# Minibinder changes against a Coregonus B30.2/SPRY domain

The binder covers a surface of exposed β-strands and adjoining loops, a mix of hydrophobic and charged side chains, on a B30.2/SPRY domain-containing protein from Coregonus. All structures and effects described here are computed, with no laboratory measurement.

Target: MESVPKDRKKIRCKKSKVADVSTAPYVISEDKFNCGQIYWEVKVRDDNILKKEKQSWYVGVATYEATQSRAVVPLTPENGFWVFTYEKGKGYYVPDDPQMPVSGNGSPFIFFHLPESGEKILTTLGVFLDCDRQMLSFYNAESKAHLYSFFNVVSSKGFFAVFSPGLRDTSPLTIK

Starting binder, 65 residues: MLLFDDDDNTFLVRFIQGGTTLDATLSFSPEDAEEDDDGWVRFAIEVEDDDGRERTLPFALRVFR

Computed backbone of the complex, before any changes:
């Protein structure tokens, strides 16, 4: 009766040449979160970073309503997404709060300068949803460092955890 | 916590709830999946918690074209 805990059911993204992370495929956990505190961790980098470097990814939560449309939208709280994003070449970032902007130059994103080598490199992202305080927080799970918190994280129909493998680089070579 | 396999667009996810740990490995390959009428590829992953109890975690994949 007991099956091996595994993901033998493989789902792979067939990538077109799409430049925007908002067009990346994503997975939701269909068990919605409506109240209380939920914590999960996502391994986003192998300890051997040279073998397992991803080109992009994002992790966070989305509202029920946000997932009901097939339209490609910006991954922002206004659209029902609260995500922590990585893109190789750009770094780590979150959407800025339009009501209390942190970036001084009108950028829609807050970028983080995280270590790219050494013991403090981000390998496991901790995600903490506190529905009672309306907060979503991100941590480096191994160092316990707090990275960012979204405030006013609300949904009338609950949240899904959301995970995107990002866009695969279809390394174009000089072709005929 | 487990390794993240970039080659297969794989996430390793650990849920921690009520003192119980559930480890799931998600791999993305939507070209092999059949979308339902709503445009979702629904699947579930069977996992075993720390107490040896079998759990089924439901997921849905969205792909944009």
């Amino acid at each position: 009766m007991e099956s091996v805990p595994k993901d033998r059911k493989k789902i792979r993204c067939k990538k077109s040449k799409v430049a925007d992370v908002s067009t990346a495929p994503y997975v939701i956990s269909e068990d919605k979160f409506n109240c209380g505190q939920i914590y999960w961790e996502v391994k986003v980098r192998d300890d051997n970073i040279l073998k397992k470097e991803k080109q992009s990814w994002y992790v966070g939560v989305a509202t029920y309503e946000a997932t009901q449309s097939r339209a490609v939208v910006p991954l922002t709280p206004e659209n029902g997404f609260w995500v922590f994003t990585y893109e190789k070449g750009k770094g780590y970032y979150v959407p800025d709060d339009p009501q209390m902007p942190v970036s001084g130059n009108g950028s829609p994103f807050i970028f983080f300068h995280l270590p790219e080598s050494g013991e403090k490199i981000l390998t496991t992202l901790g995600v903490f949803l506190d529905c009672d305080r309306q907060m979503l927080s991100f941590y480096n799970a191994e160092s316990k460092a707090h990275l960012y918190s979204f405030f006013n994280v609300v949904s009338s129909k609950g949240f899904f955890a959301v995970f995107s493998p990002g866009l695969r680089d279809t390394s174009p070579l000089t072709i005929k | 916590m487990l390794l993240f396999d970039d080659d297969d667009n794989t996430f390793l996810v650990r849920f921690i709830q009520g003192g119980t740990t559930l480890d799931a490995t998600l791999s993305f390959s939507p070209e092999d999946a059949e979308e339902d009428d709503d445009g979702w590829v629904r699947f579930a992953i069977e996992v075993e918690d720390d107490d040896g109890r079998e759990r089924t975690l439901p997921f849905a994949l969205r792909v944009f074209r």

Each mutant is made from, and compared with, the template, meaning the best design so far.

## Strand 4 and the binder loops

D32N+P58K outperforms the starting design in silico and becomes the template. Binder position 32 makes no steady contact either way. In strand 4, Lys58 keeps proline's backbone hydrogen bond and packing with target Glu30 but no longer touches Asp31. Lysine may suit this acidic spot, although no salt bridge appears. The pose also shifts, adding packing against target Val27, Lys43 and Lys54, so the cause is uncertain.

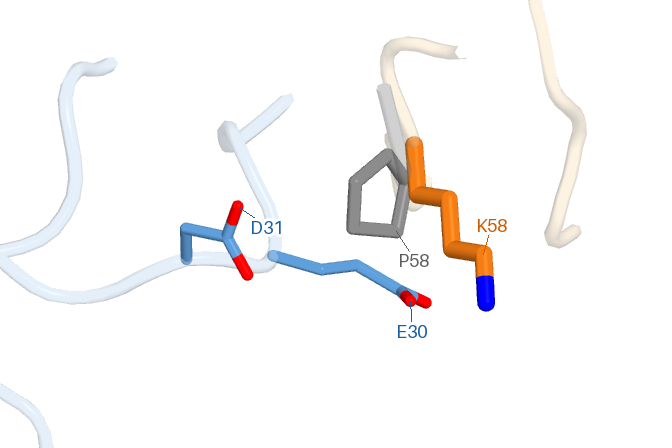
P58K beside target Glu30 and Asp31, with the old side chain gray, the new one orange and target residues blue. In every panel, a dashed line is a polar contact in that particular model; the text follows the consensus of the predictions, so the two can differ.

D6E+D8E+F28A+L61K has far lower predicted affinity, and no reliable pose emerges. In the template, binder Asp6 has no steady partner, Asp8 hydrogen-bonds to target Lys54, Phe28 packs against Val27, Phe163 and Pro165, and Leu61 also meets Val27. Removing a ring and placing a charge at this hydrophobic patch are both plausible causes.

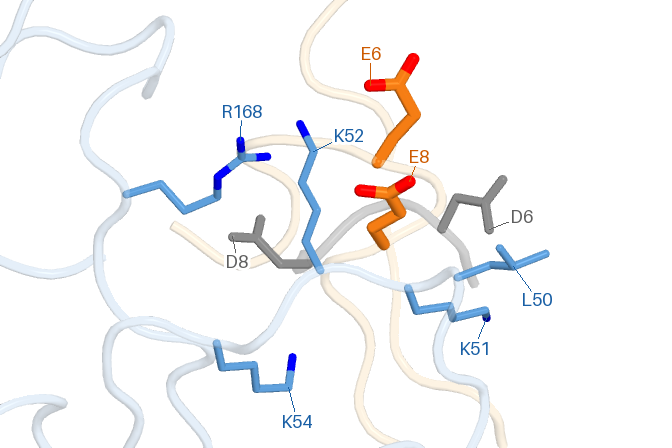
D8E and D6E with target Leu50, Lys51, Lys52, Lys54 and Arg168.

## Strand 1

F11L lowers predicted affinity. Binder Phe11 lies against target Val42, Val44, Lys54, Trp57 and Phe163 through Pro165, whereas the smaller leucine only grazes Val27 and Phe163. The binder moves, and its Leu12 loses a backbone hydrogen bond to target Lys43, suggesting that the ring helps seat strand 1 in this template.

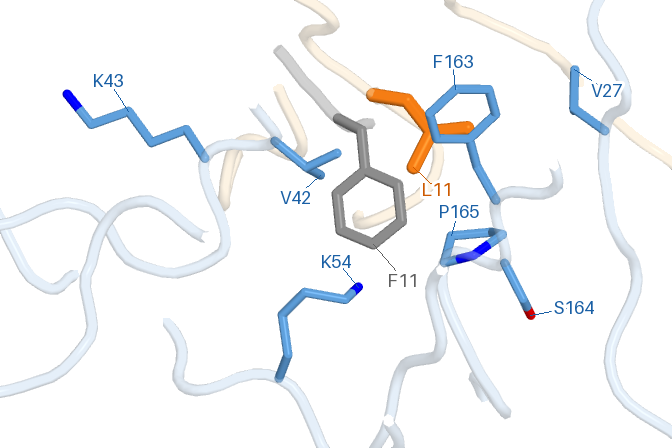
F11L with target Val27, Val42, Lys43, Lys54 and Phe163 through Pro165.

F11L+I16Y+D38N+E46T outperforms the template in silico and replaces it. In a shifted pose, binder Leu11 packs only on target Phe163. Tyr16 keeps isoleucine's backbone bond and packing with target Tyr39, and adds packing and a hydrogen bond to Glu41. Binder Asn38 preserves a bond to target Arg70, and position 46 has no steady contact. Because F11L alone is unfavorable, the other changes presumably compensate, with tyrosine's ring and hydroxyl the most visible candidate.

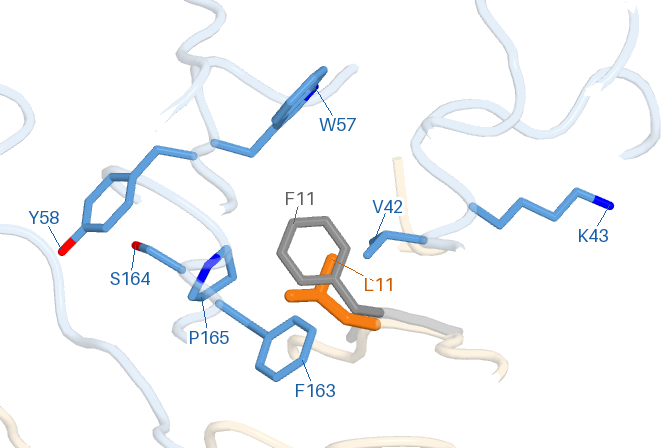
F11L with target Val42, Lys43, Trp57, Tyr58 and Phe163 through Pro165.

## The binder's periphery

Predicted affinity is lower for M1L+T20K+S29N. These binder positions, in the N-terminal loop, strand 2 and the loop after it, have no steady target contact before or after. The pose shifts, but the contacts do not explain the loss.

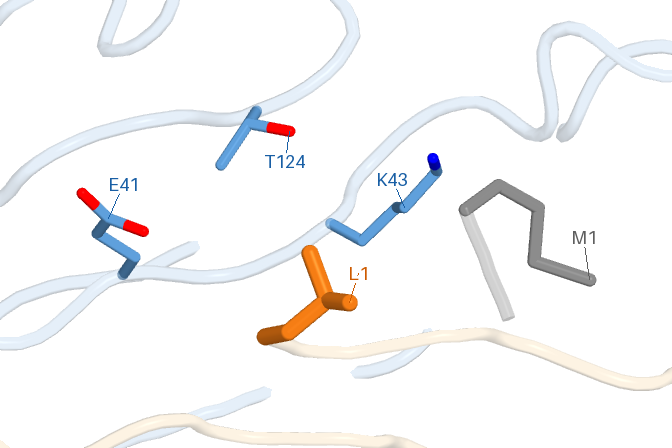
M1L, with the old binder laid onto the new pose, near target Glu41, Lys43 and Thr124.

With S27D, predicted affinity is higher, and the change is carried forward. Neither side chain at this strand 2 position steadily touches the target. The benefit seems indirect: the pose adjusts, binder Asp6 forms a salt bridge with target Arg168, and binder Leu11 gains packing on target Ser164.

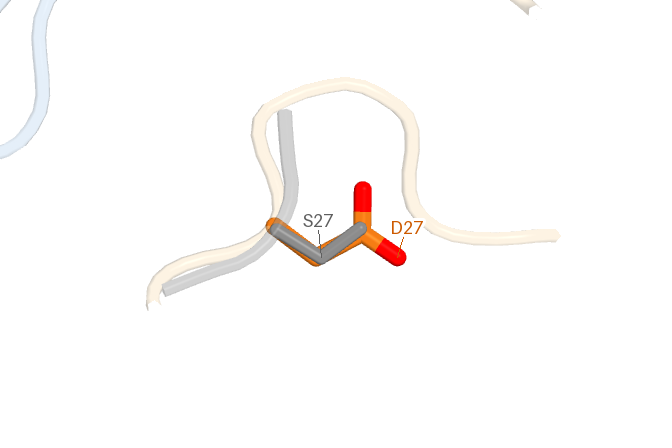
S27D, with no target residue close enough to be drawn.

L2F+Q17I+V41I also outperforms in silico, giving a new template. None of these binder positions contacts the target steadily, before or after. Elsewhere, the salt bridge from binder Asp6 to target Arg168 gives way to one from binder Asp8 to target Lys51. Isoleucine favors β-structure and might steady strands 1 and 3, but no change is tested alone.

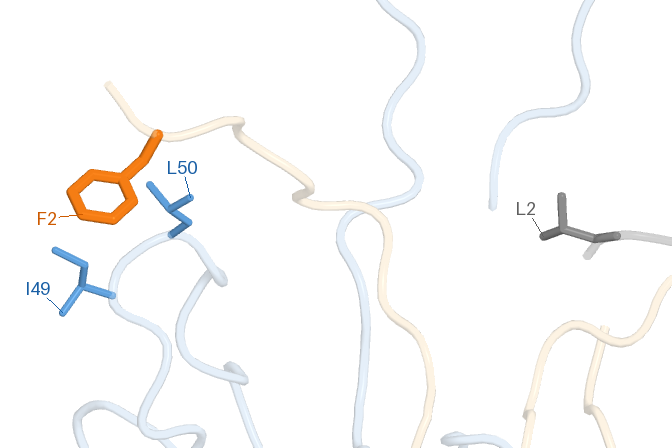
L2F, with the old binder laid onto the new pose, near target Ile49 and Leu50.

## The N-terminal loop and the hydrophobic patch

F2L+D8E+Y16I+L61K underperforms in silico. Binder position 2 still lacks steady contact, and the longer Glu8 pairs with target Arg168 instead of Lys51. Ile16 retains target Tyr39 but gives up Glu41, consistent with a useful role for tyrosine. Lys61 still packs on target Val27, while neighboring binder Arg62 loses a hydrogen bond to target Tyr26 and packing on Arg70. Any of these could contribute.

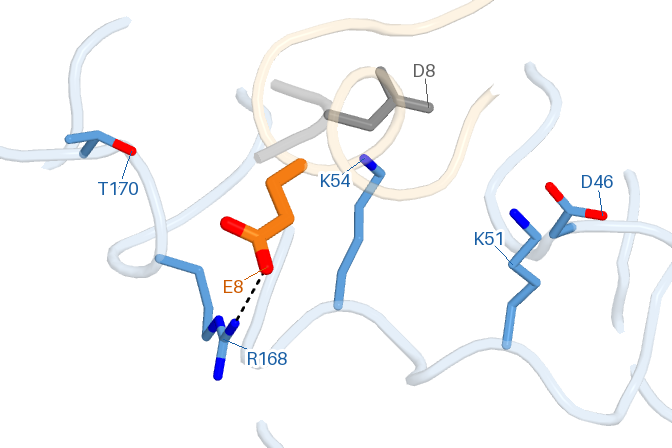
D8E with target Asp46, Lys51, Lys54, Arg168 and Thr170.

For L3F+V13I+F28W, predicted affinity is far lower. Binder Phe3 merely brushes target Lys54. Ile13 keeps target Phe163 but loses valine's contacts with Trp40 and Val42. Trp28 keeps Val27 and Pro165 and reaches Pro25, but leaves Tyr26, Phe163 and Ser164. The pose shifts and the salt bridge to target Lys51 disappears, suggesting that the patch accommodates extra bulk poorly.

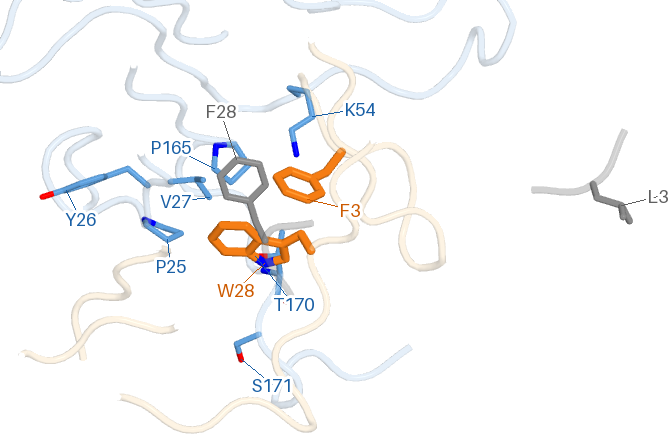
F28W and L3F with target Pro25, Tyr26, Val27, Lys54 and Pro165.

N9H+L61V underperforms by a wide margin in silico, leaving the binder without a dependable placement. In the template, binder Asn9 packs on target Arg168 and Leu61 on Val27. Histidine may fit the loop poorly, or the shorter valine may fall short of its partner; the two cannot be separated.

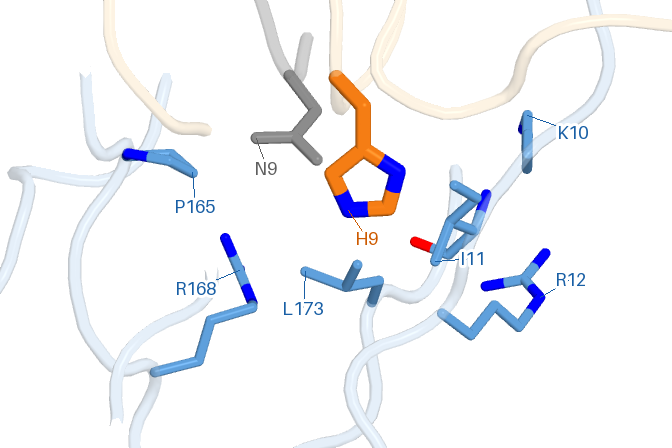
N9H with target Lys10, Ile11, Arg12, Pro165, Arg168 and Leu173.

L11V gives lower predicted affinity. Binder Leu11 by now packs against target Val42, Lys54 and Phe163 through Pro165, and valine retains only Pro165. Nearby, binder Asp8 loses its salt bridge to target Lys51, and binder Thr10 its hydrogen bond to Lys54. As with F11L alone, a smaller side chain appears to underfill the site.

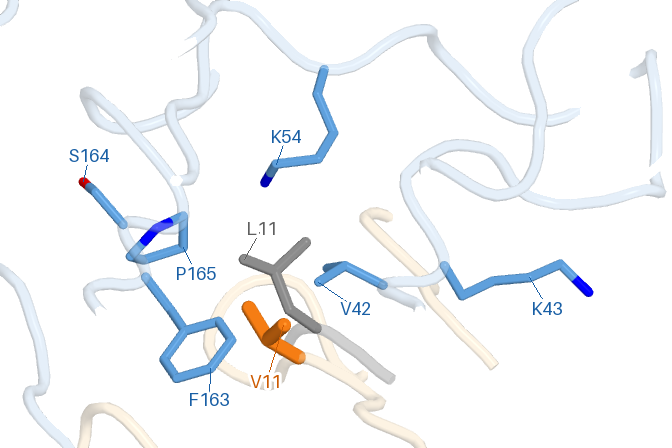
L11V with target Val42, Lys43, Lys54 and Phe163 through Pro165.

## The target's strand edges and flanking charges

Predicted affinity is much lower with F28I+E35R+K58Y+R65Q, and the model settles on no convincing pose. The mutant removes the binder's Phe28 ring from the hydrophobic patch and reverses the charge of Glu35, which pairs with target Arg70. It also replaces Lys58 beside target Glu30, and Arg65, which has no steady contact. Lost packing and charge repulsion are both reasonable explanations.

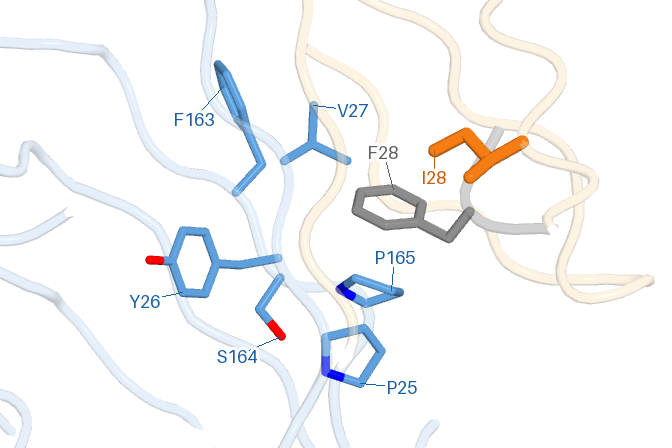
F28I with target Pro25, Tyr26, Val27 and Phe163 through Pro165.

F4Y+L12Y+D37E+A60E underperforms the template in silico. Binder Tyr4 loses phenylalanine's packing on target Leu50 and only skims Asn48. Tyr12 keeps leucine's contacts with target Lys43, and Glu37 loses a marginal contact with Arg70. Binder Glu60 holds the backbone bond to target Ile28 but loses alanine's packing there and sits close to target Glu30, probably a repulsive pairing.

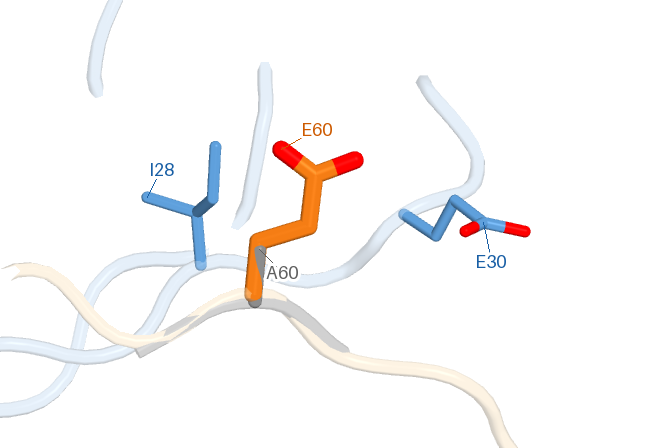
A60E with target Ile28 and Glu30.

D8N+N9D+L11H+F43I has far lower predicted affinity and yields no trustworthy pose. It removes the binder charge that pairs with target Lys51, alters the residue against Arg168, puts polar histidine into the hydrophobic site at Phe163, and takes away a ring that packs on Val27. With so many contacts affected, no single cause can be assigned.

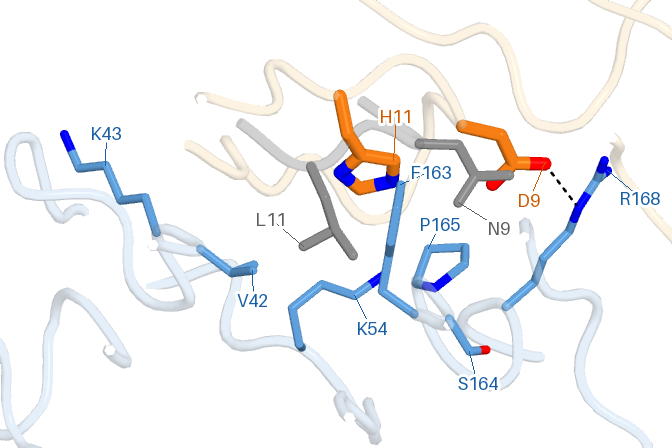
L11H and N9D with target Val42, Lys43, Lys54, Phe163 through Pro165 and Arg168.

F15L+R65H leaves predicted affinity about the same, and the template stays. Binder Leu15 keeps target Trp40 but loses Phe163, while His65 makes a faint new contact with Arg70. Binder Val13 and Ala60 also lose some packing. Position 15 seems to tolerate a smaller hydrophobic residue, unless the changes offset each other.

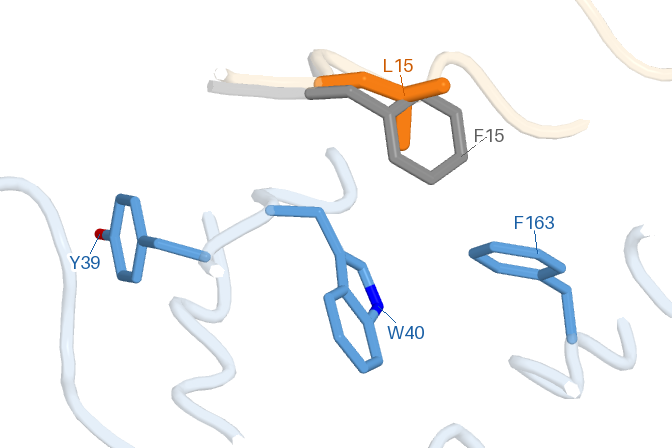
F15L with target Tyr39, Trp40 and Phe163.

## The resulting interface

The best design carries L2F+F11L+I16Y+Q17I+S27D+D32N+D38N+V41I+E46T+P58K. It far outperforms the start in silico, and its interface is confidently predicted.

Final binder: MFLFDDDDNTLLVRFYIGGTTLDATLDFSPENAEEDDNGWIRFAITVEDDDGRERTLKFALRVFR

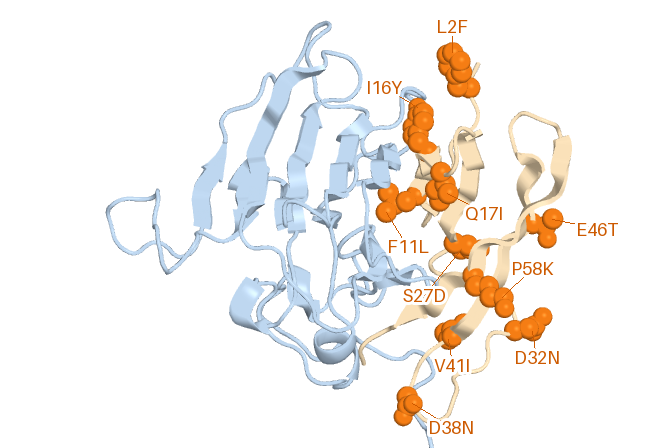
The final complex, target pale blue and binder pale orange, with side chains that differ from the start as orange spheres.

The predictions favor backbone pairing along two target edges: binder positions 12, 14 and 16 with Lys43, Glu41 and Tyr39, and positions 58, 60 and 62 with Glu30, Ile28 and Tyr26.

Between these edges, the target patch around Val27, Val42, Phe163 and Pro165 favors hydrophobic side chains of matching size. Binder position 11 does best with leucine or larger, alongside Val13, Phe28 and Leu61. Every replacement of Phe28 belongs to a far poorer mutant, though always with other changes.

At the rim, the favored design places binder Tyr16 against target Glu41, Asp7 against Arg168, Asp8 against Lys51, Glu35 against Arg70 and Arg42 against Glu30, and retains Asn9. The predictions argue against shrinking position 11 and, less directly, against crowding the patch, adding polar groups to it, or placing an acid beside target Glu30. Positions without target contacts also matter, as S27D indicates.